# A minibinder against a Lactococcus bacteriocin immunity protein

The target is a bacteriocin immunity protein from Lactococcus.

Target sequence: MEKFAISNDQEFLEILYNYALNLNIKDRERKIVQLGRKELENKVYSLSVANRMVASFQREAISSRLSKDTSVLYNSLKDYISKNIPLGTPRVAGINAAYDL

Starting binder: SNEELMQYKIEKIKSLSDEEKKKMINNYITAFEDFLNLMIKLGKDKDMQKEISDVIKRLKKKLKEGGDLTEILEEAIKMDFKLDDYLN

Every structure and binding outcome here is a computed prediction, not a measurement.

## Helix 1 and the target's L87–V92 loop

Round 1. Does the N2D/M79F variant hold the target as well as the starting design, our first incumbent?

Prediction: Yes, about as well. In binder helix 1, N2 only grazes target R91, whereas D2 forms a salt bridge with it. Position 79 in helix 4 makes no lasting contact either way, and binder N27 loses its packing against target P90. Exposed salt bridges often add little because water competes for the charges. The incumbent stays.

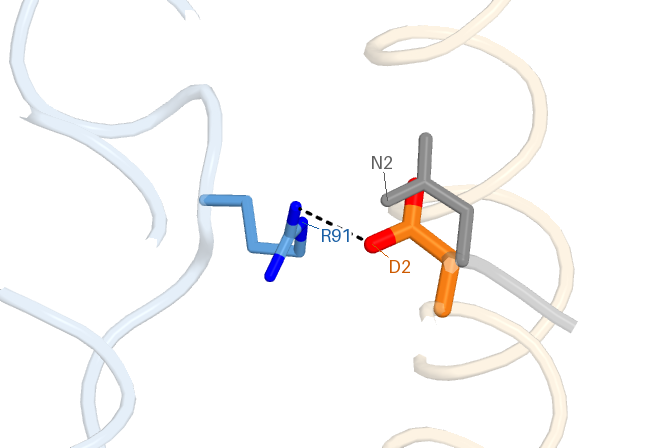
N2D beside target R91, with the old side chain gray, the new one orange and the target blue. These views use one predicted model apiece and draw its polar contacts as dashes; a bond that most other predictions lack is treated as absent in the text.

Round 2. Were the binder to carry N2S/Q7K/K9A, how would it fare against the incumbent?

Prediction: Likely far worse. In helix 1, N2 brushes target R91, Q7 has no steady contact, and K9 rests against target L87, near the like charge of R91. The variant cannot be placed reliably. Alanine may give up useful packing, but no substitution is tested alone. All are discarded.

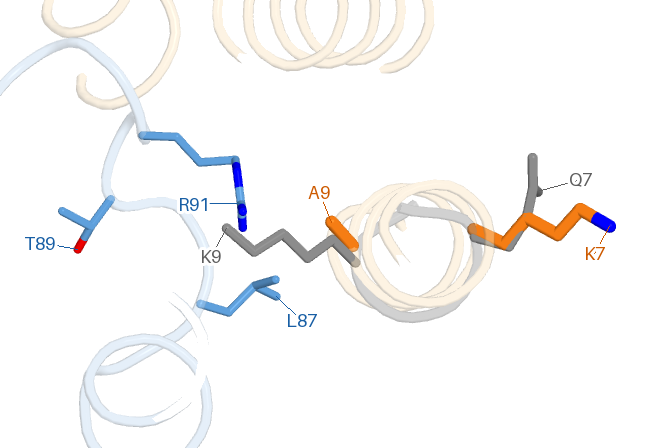
K9A and Q7K with target L87, T89 and R91.

## Helices 2 and 4 around target V92 and I62

Round 3. Would the D80N variant bind less well than the incumbent?

Prediction: Yes, less well. D80, in binder helix 4, lies against target P90 and R91 and hydrogen-bonds to the backbone of R91 and V92. Asparagine leaves the binding geometry uncertain. It is similar in size but neutral, suggesting that this backbone prefers a charged hydrogen-bond acceptor. D80 stays.

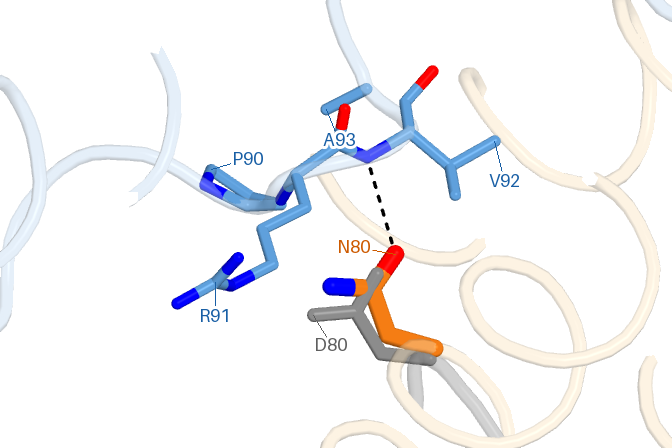
D80N with target P90, R91, V92 and A93.

Round 4. Is the K12E/F35L/L83V variant a poorer binder than the incumbent?

Prediction: Yes, far poorer. Binder K12 in helix 1 touches target L87, F35 in helix 2 covers target I62 and V92, and L83 in helix 4 also meets V92. No dependable complex emerges. Shrinking two hydrophobic side chains may leave a gap, though the charge reversal could also matter. The set is dropped.

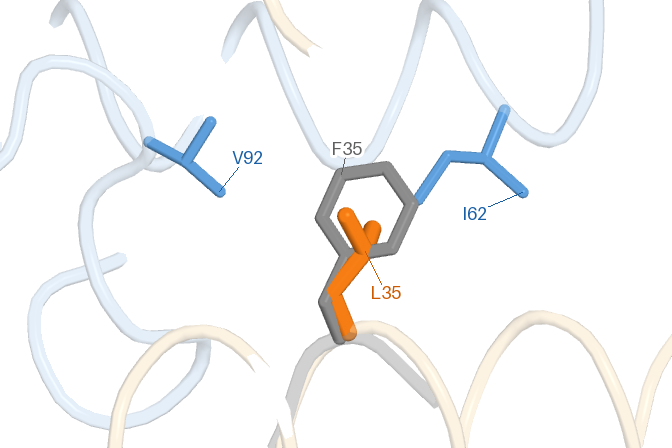
F35L with target I62 and V92.

Round 5. Does the L83I/L87Y variant still hold on as well as the incumbent?

Prediction: No, it holds less well. In helix 4, binder L83 contacts target V92, while binder L87 nestles against target Q58, A61 and I62. The variant's contacts are unresolved. Altered branching or a bulky ring may fit these surfaces poorly, and both leucines remain.

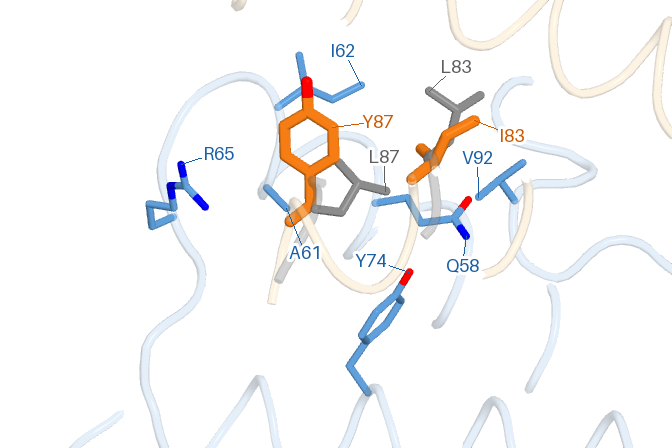
L87Y and L83I with target Q58, A61, I62 and V92.

Round 6. How would a binder carrying L16M/M24V/F35W fare relative to the incumbent?

Prediction: Likely much worse. Binder loop residue L16 skims target L87, M24 in helix 2 meets target L87 and G88, and F35 sits against target I62 and V92. The variant finds no convincing placement. Tryptophan might crowd its site, but the other substitutions could contribute. None is kept.

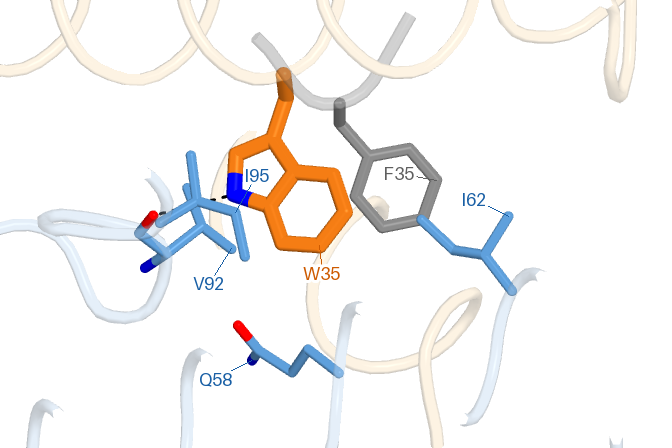
F35W with target Q58, I62, V92 and I95.

Round 7. Would K44M/F81W bind less well than the incumbent?

Prediction: Yes, far less well. K44, in a binder loop, hydrogen-bonds to the backbone of target S63, and F81 in helix 4 leans on target R91. The larger ring may be hard to accommodate, though without a trustworthy complex the cause remains open. The incumbent stands.

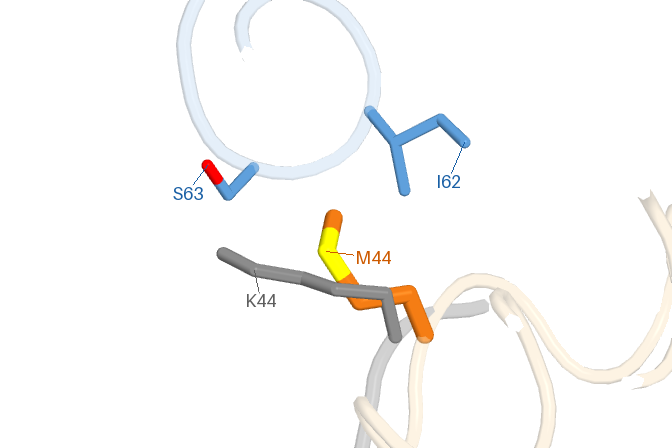
K44M with target I62 and S63.

## The flanks, near target R91 and Q58

Round 8. Is the L5E variant a poorer binder than the incumbent?

Prediction: No, roughly equivalent. L5 in helix 1 scarcely reaches target S82 and R91. Glutamate hydrogen-bonds to the first and forms a salt bridge with the second, perhaps only repaying the cost of shedding water. The substitution is not adopted in this round.

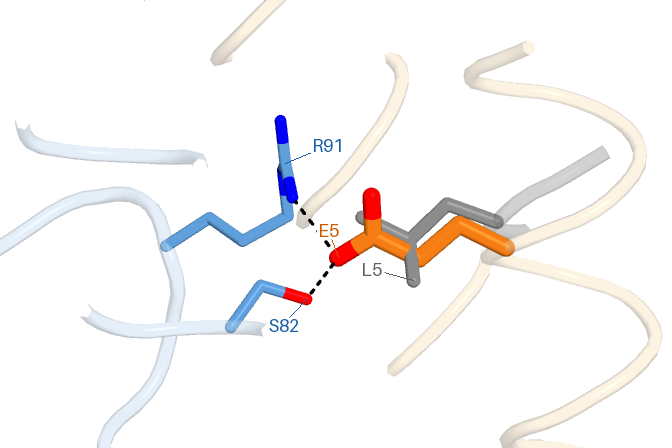
L5E with target S82 and R91.

Round 9. Does the binder hold on as well as before with L87M?

Prediction: No, less well. Binder L87 fits against target Q58, A61 and I62, whereas the methionine variant has no well-defined bound arrangement. Both residues are hydrophobic, so leucine's compact, branched shape probably matters. Leucine stays.

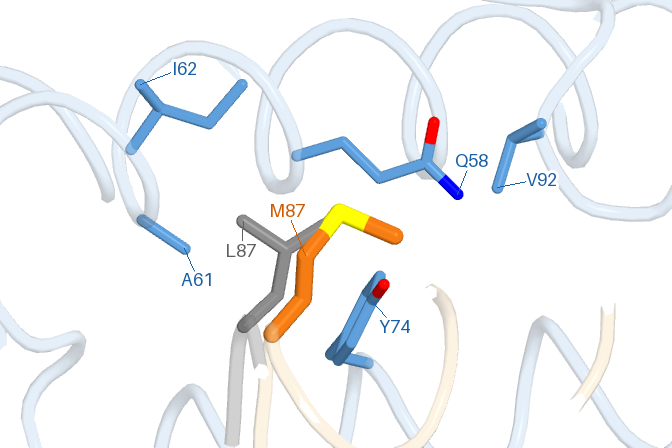
L87M with target Q58, A61, I62, Y74 and V92.

## Helices 1 and 2 along target L87–N96

Round 10. Were the binder to carry D34N/K44V, how would it compare with the incumbent?

Prediction: Likely better. D34 in helix 2 packs against target G94 and I95, while N34 only brushes I95 and N96. Binder V44 trades lysine's hydrogen bond to target S63 for a glancing contact with I62, and binder N27 loses its packing on target P90. These sparser contacts do not explain the gain. Both substitutions enter the new incumbent.

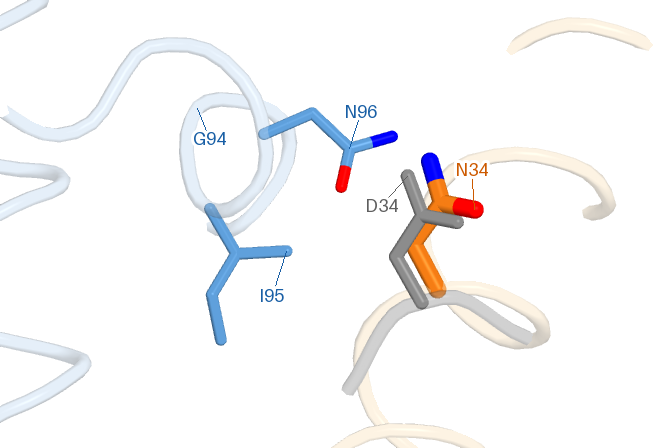
D34N with target G94, I95 and N96.

Round 11. Would the K12Q variant bind less well than this incumbent?

Prediction: Yes, less well. Either side chain in helix 1 rests on target L87. Binder F35 even gains contact with target I95, and binder N88 a hydrogen bond to target N75, so the contacts leave the decline unexplained. K12 is retained.

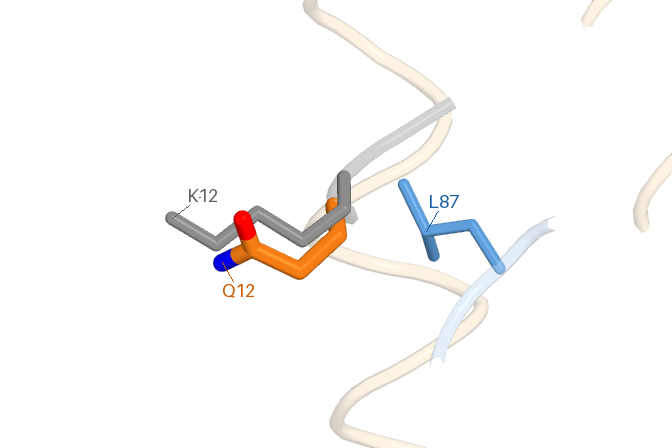
K12Q with target L87.

Round 12. Is the N2D/L5E/A31I variant a poorer binder than the incumbent?

Prediction: No, it is a better binder. In helix 2, A31 reaches only target P90, whereas I31 also meets V92, A93, I95 and N96. Binder D2 and E5 turn faint contacts with target R91 into salt bridges. Binder N27 regains target P90 and hydrogen-bonds to the G88 backbone, and binder N34 bonds to target N96. Binder F32 and L38 lose target V92 and R59, respectively.

Isoleucine plausibly fills hydrophobic space that alanine leaves empty. The acidic substitutions appear in earlier variants without benefit, but A31I is not tested alone, so credit stays with the trio. All three carry forward.

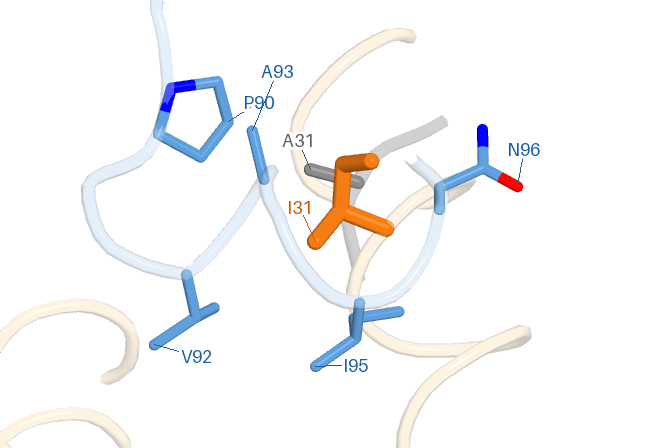
A31I with target P90, V92, A93, I95 and N96.

## Helix 4 and its neighbors

Round 13. Does the L38M/L87D variant hold the target as well as the updated incumbent?

Prediction: No, far less well. L38 in helix 2 contacts target I62. Binder L87 lies against target Q58, A61 and I62 and shares a backbone hydrogen bond with target L66. The variant cannot be positioned with confidence. Burying a charge at position 87 is probably costly, although L38M may contribute. Neither is kept.

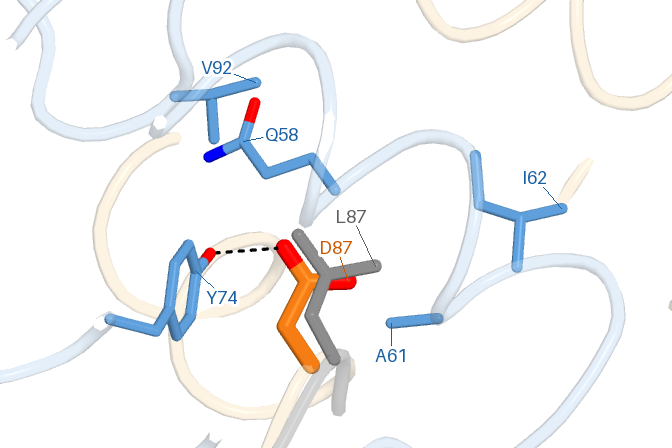
L87D with target Q58, A61, I62, Y74 and V92.

Round 14. With L16N/D80T, how would the binder fare relative to the incumbent?

Prediction: Likely far worse. Binder L16 now packs against target L87, but N16 has no stable partner. T80 touches target V92, giving up aspartate's backbone hydrogen bonds and its packing against P90 and R91. Binder M24 also loses target L87 and G88, and binder N27 its bond to G88. The pair appears to loosen the grip along this target loop and is discarded.

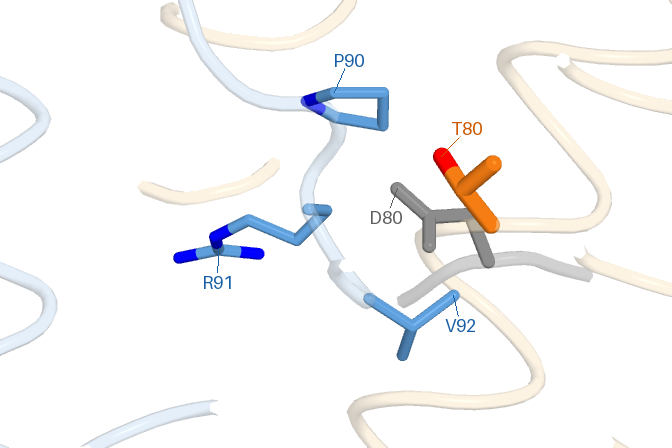
D80T with target P90, R91 and V92.

Round 15. Would L38Q/L83F/D84A bind less well than the incumbent?

Prediction: Yes, by a wide margin. Binder L38 and L83 cover target I62 and V92, respectively. D84 in helix 4 hydrogen-bonds to target Y74 and forms salt bridges with K78 and R91. With no reliable structure for the variant, added polarity, added bulk and lost charge are all possible causes. The incumbent remains.

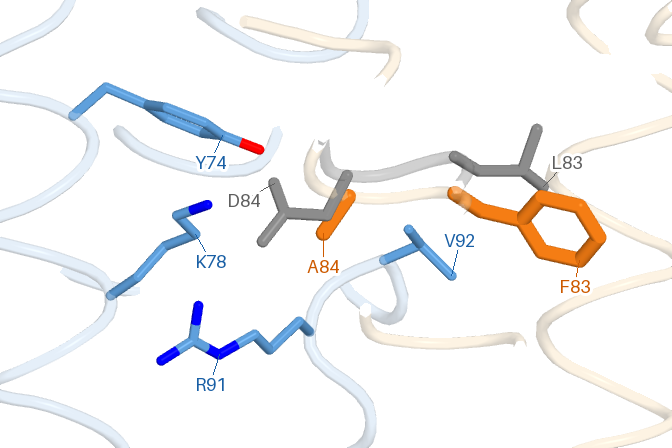
D84A and L83F with target Y74, K78, R91 and V92.

## Along the target loop at G88 and P90

Round 16. Is the D80Y variant a poorer binder than the incumbent?

Prediction: Yes, much poorer. Binder D80 holds the backbone of target R91 and V92, while tyrosine yields no credible bound arrangement. A large neutral ring probably cannot reproduce the small carboxylate's hydrogen bonds. Aspartate stays.

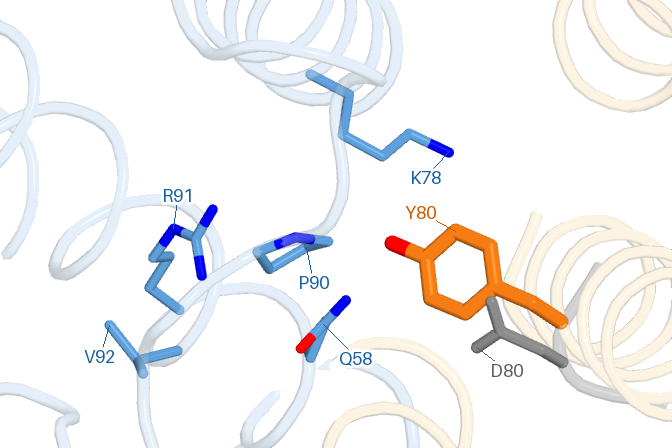
D80Y with target Q58, K78, P90, R91 and V92.

Round 17. Does the M24I variant still hold on as well as the incumbent?

Prediction: Yes, and even better. M24 in helix 2 touches target L87 and G88, and I24 keeps only G88. Binder I13 now meets target L87, while binder N27 loses target P90. The less flexible isoleucine may help neighboring side chains settle against the loop. This variant becomes the incumbent.

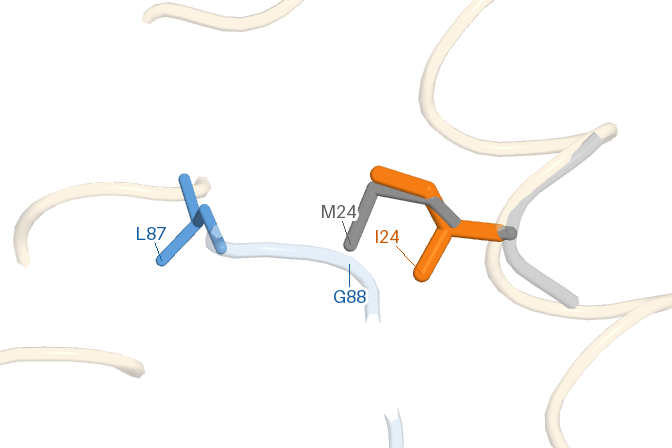
M24I with target L87 and G88.

Round 18. Would the D80Q variant bind less well than the incumbent?

Prediction: Yes, far less well. Binder D80 bonds to the backbone of target R91 and V92, but the glutamine variant's placement is uncertain. Glutamine is polar yet longer and uncharged, again suggesting that the site needs aspartate's charge and reach. D80 is kept.

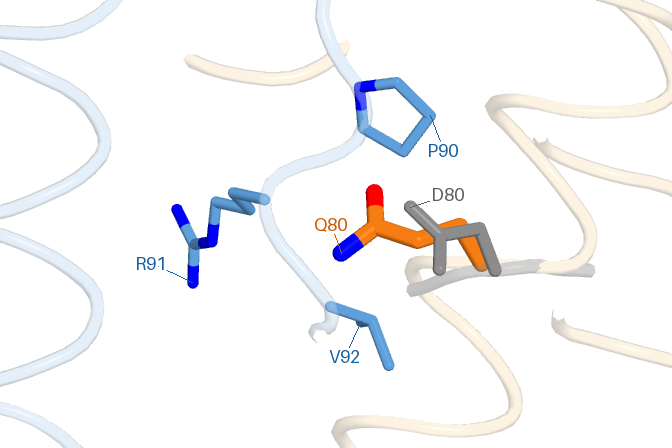
D80Q with target P90, R91 and V92.

## The whole interface

The best design carries N2D/L5E/M24I/A31I/D34N/K44V. It is predicted to bind far better than the start, with a confidently modelled interface.

Final binder: SDEEEMQYKIEKIKSLSDEEKKKIINNYITIFENFLNLMIKLGVDKDMQKEISDVIKRLKKKLKEGGDLTEILEEAIKMDFKLDDYLN

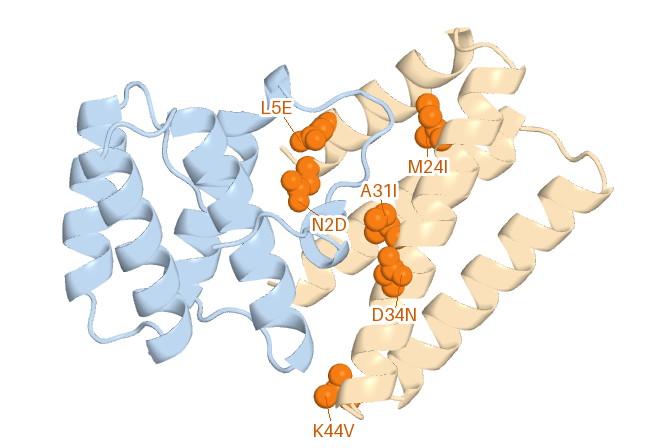
The final complex, with the target pale blue, the binder pale orange and side chains that differ from the start as orange spheres.

The predictions favor aspartate at binder position 80, facing the backbone of target R91 and V92, and leucine at binder position 87, against target Q58, A61 and I62. Single substitutions also support lysine at 12 and isoleucine at 24, beside target L87 and G88.

Combined substitutions give less direct support to a hydrophobic binder surface of I31, F35, L38 and L83 over target I62, P90, V92 and I95. The same holds for acidic D84 facing target Y74, K78 and R91, and for the binder's neutral N34 and V44 pair.

The predictions argue against replacing binder D80, putting a flexible, aromatic or charged residue at binder position 87 and, more tentatively, resizing F35 or L83. Extra salt bridges from helix 1 to target R91 are tolerated, but close fit and backbone hydrogen bonding appear to matter more.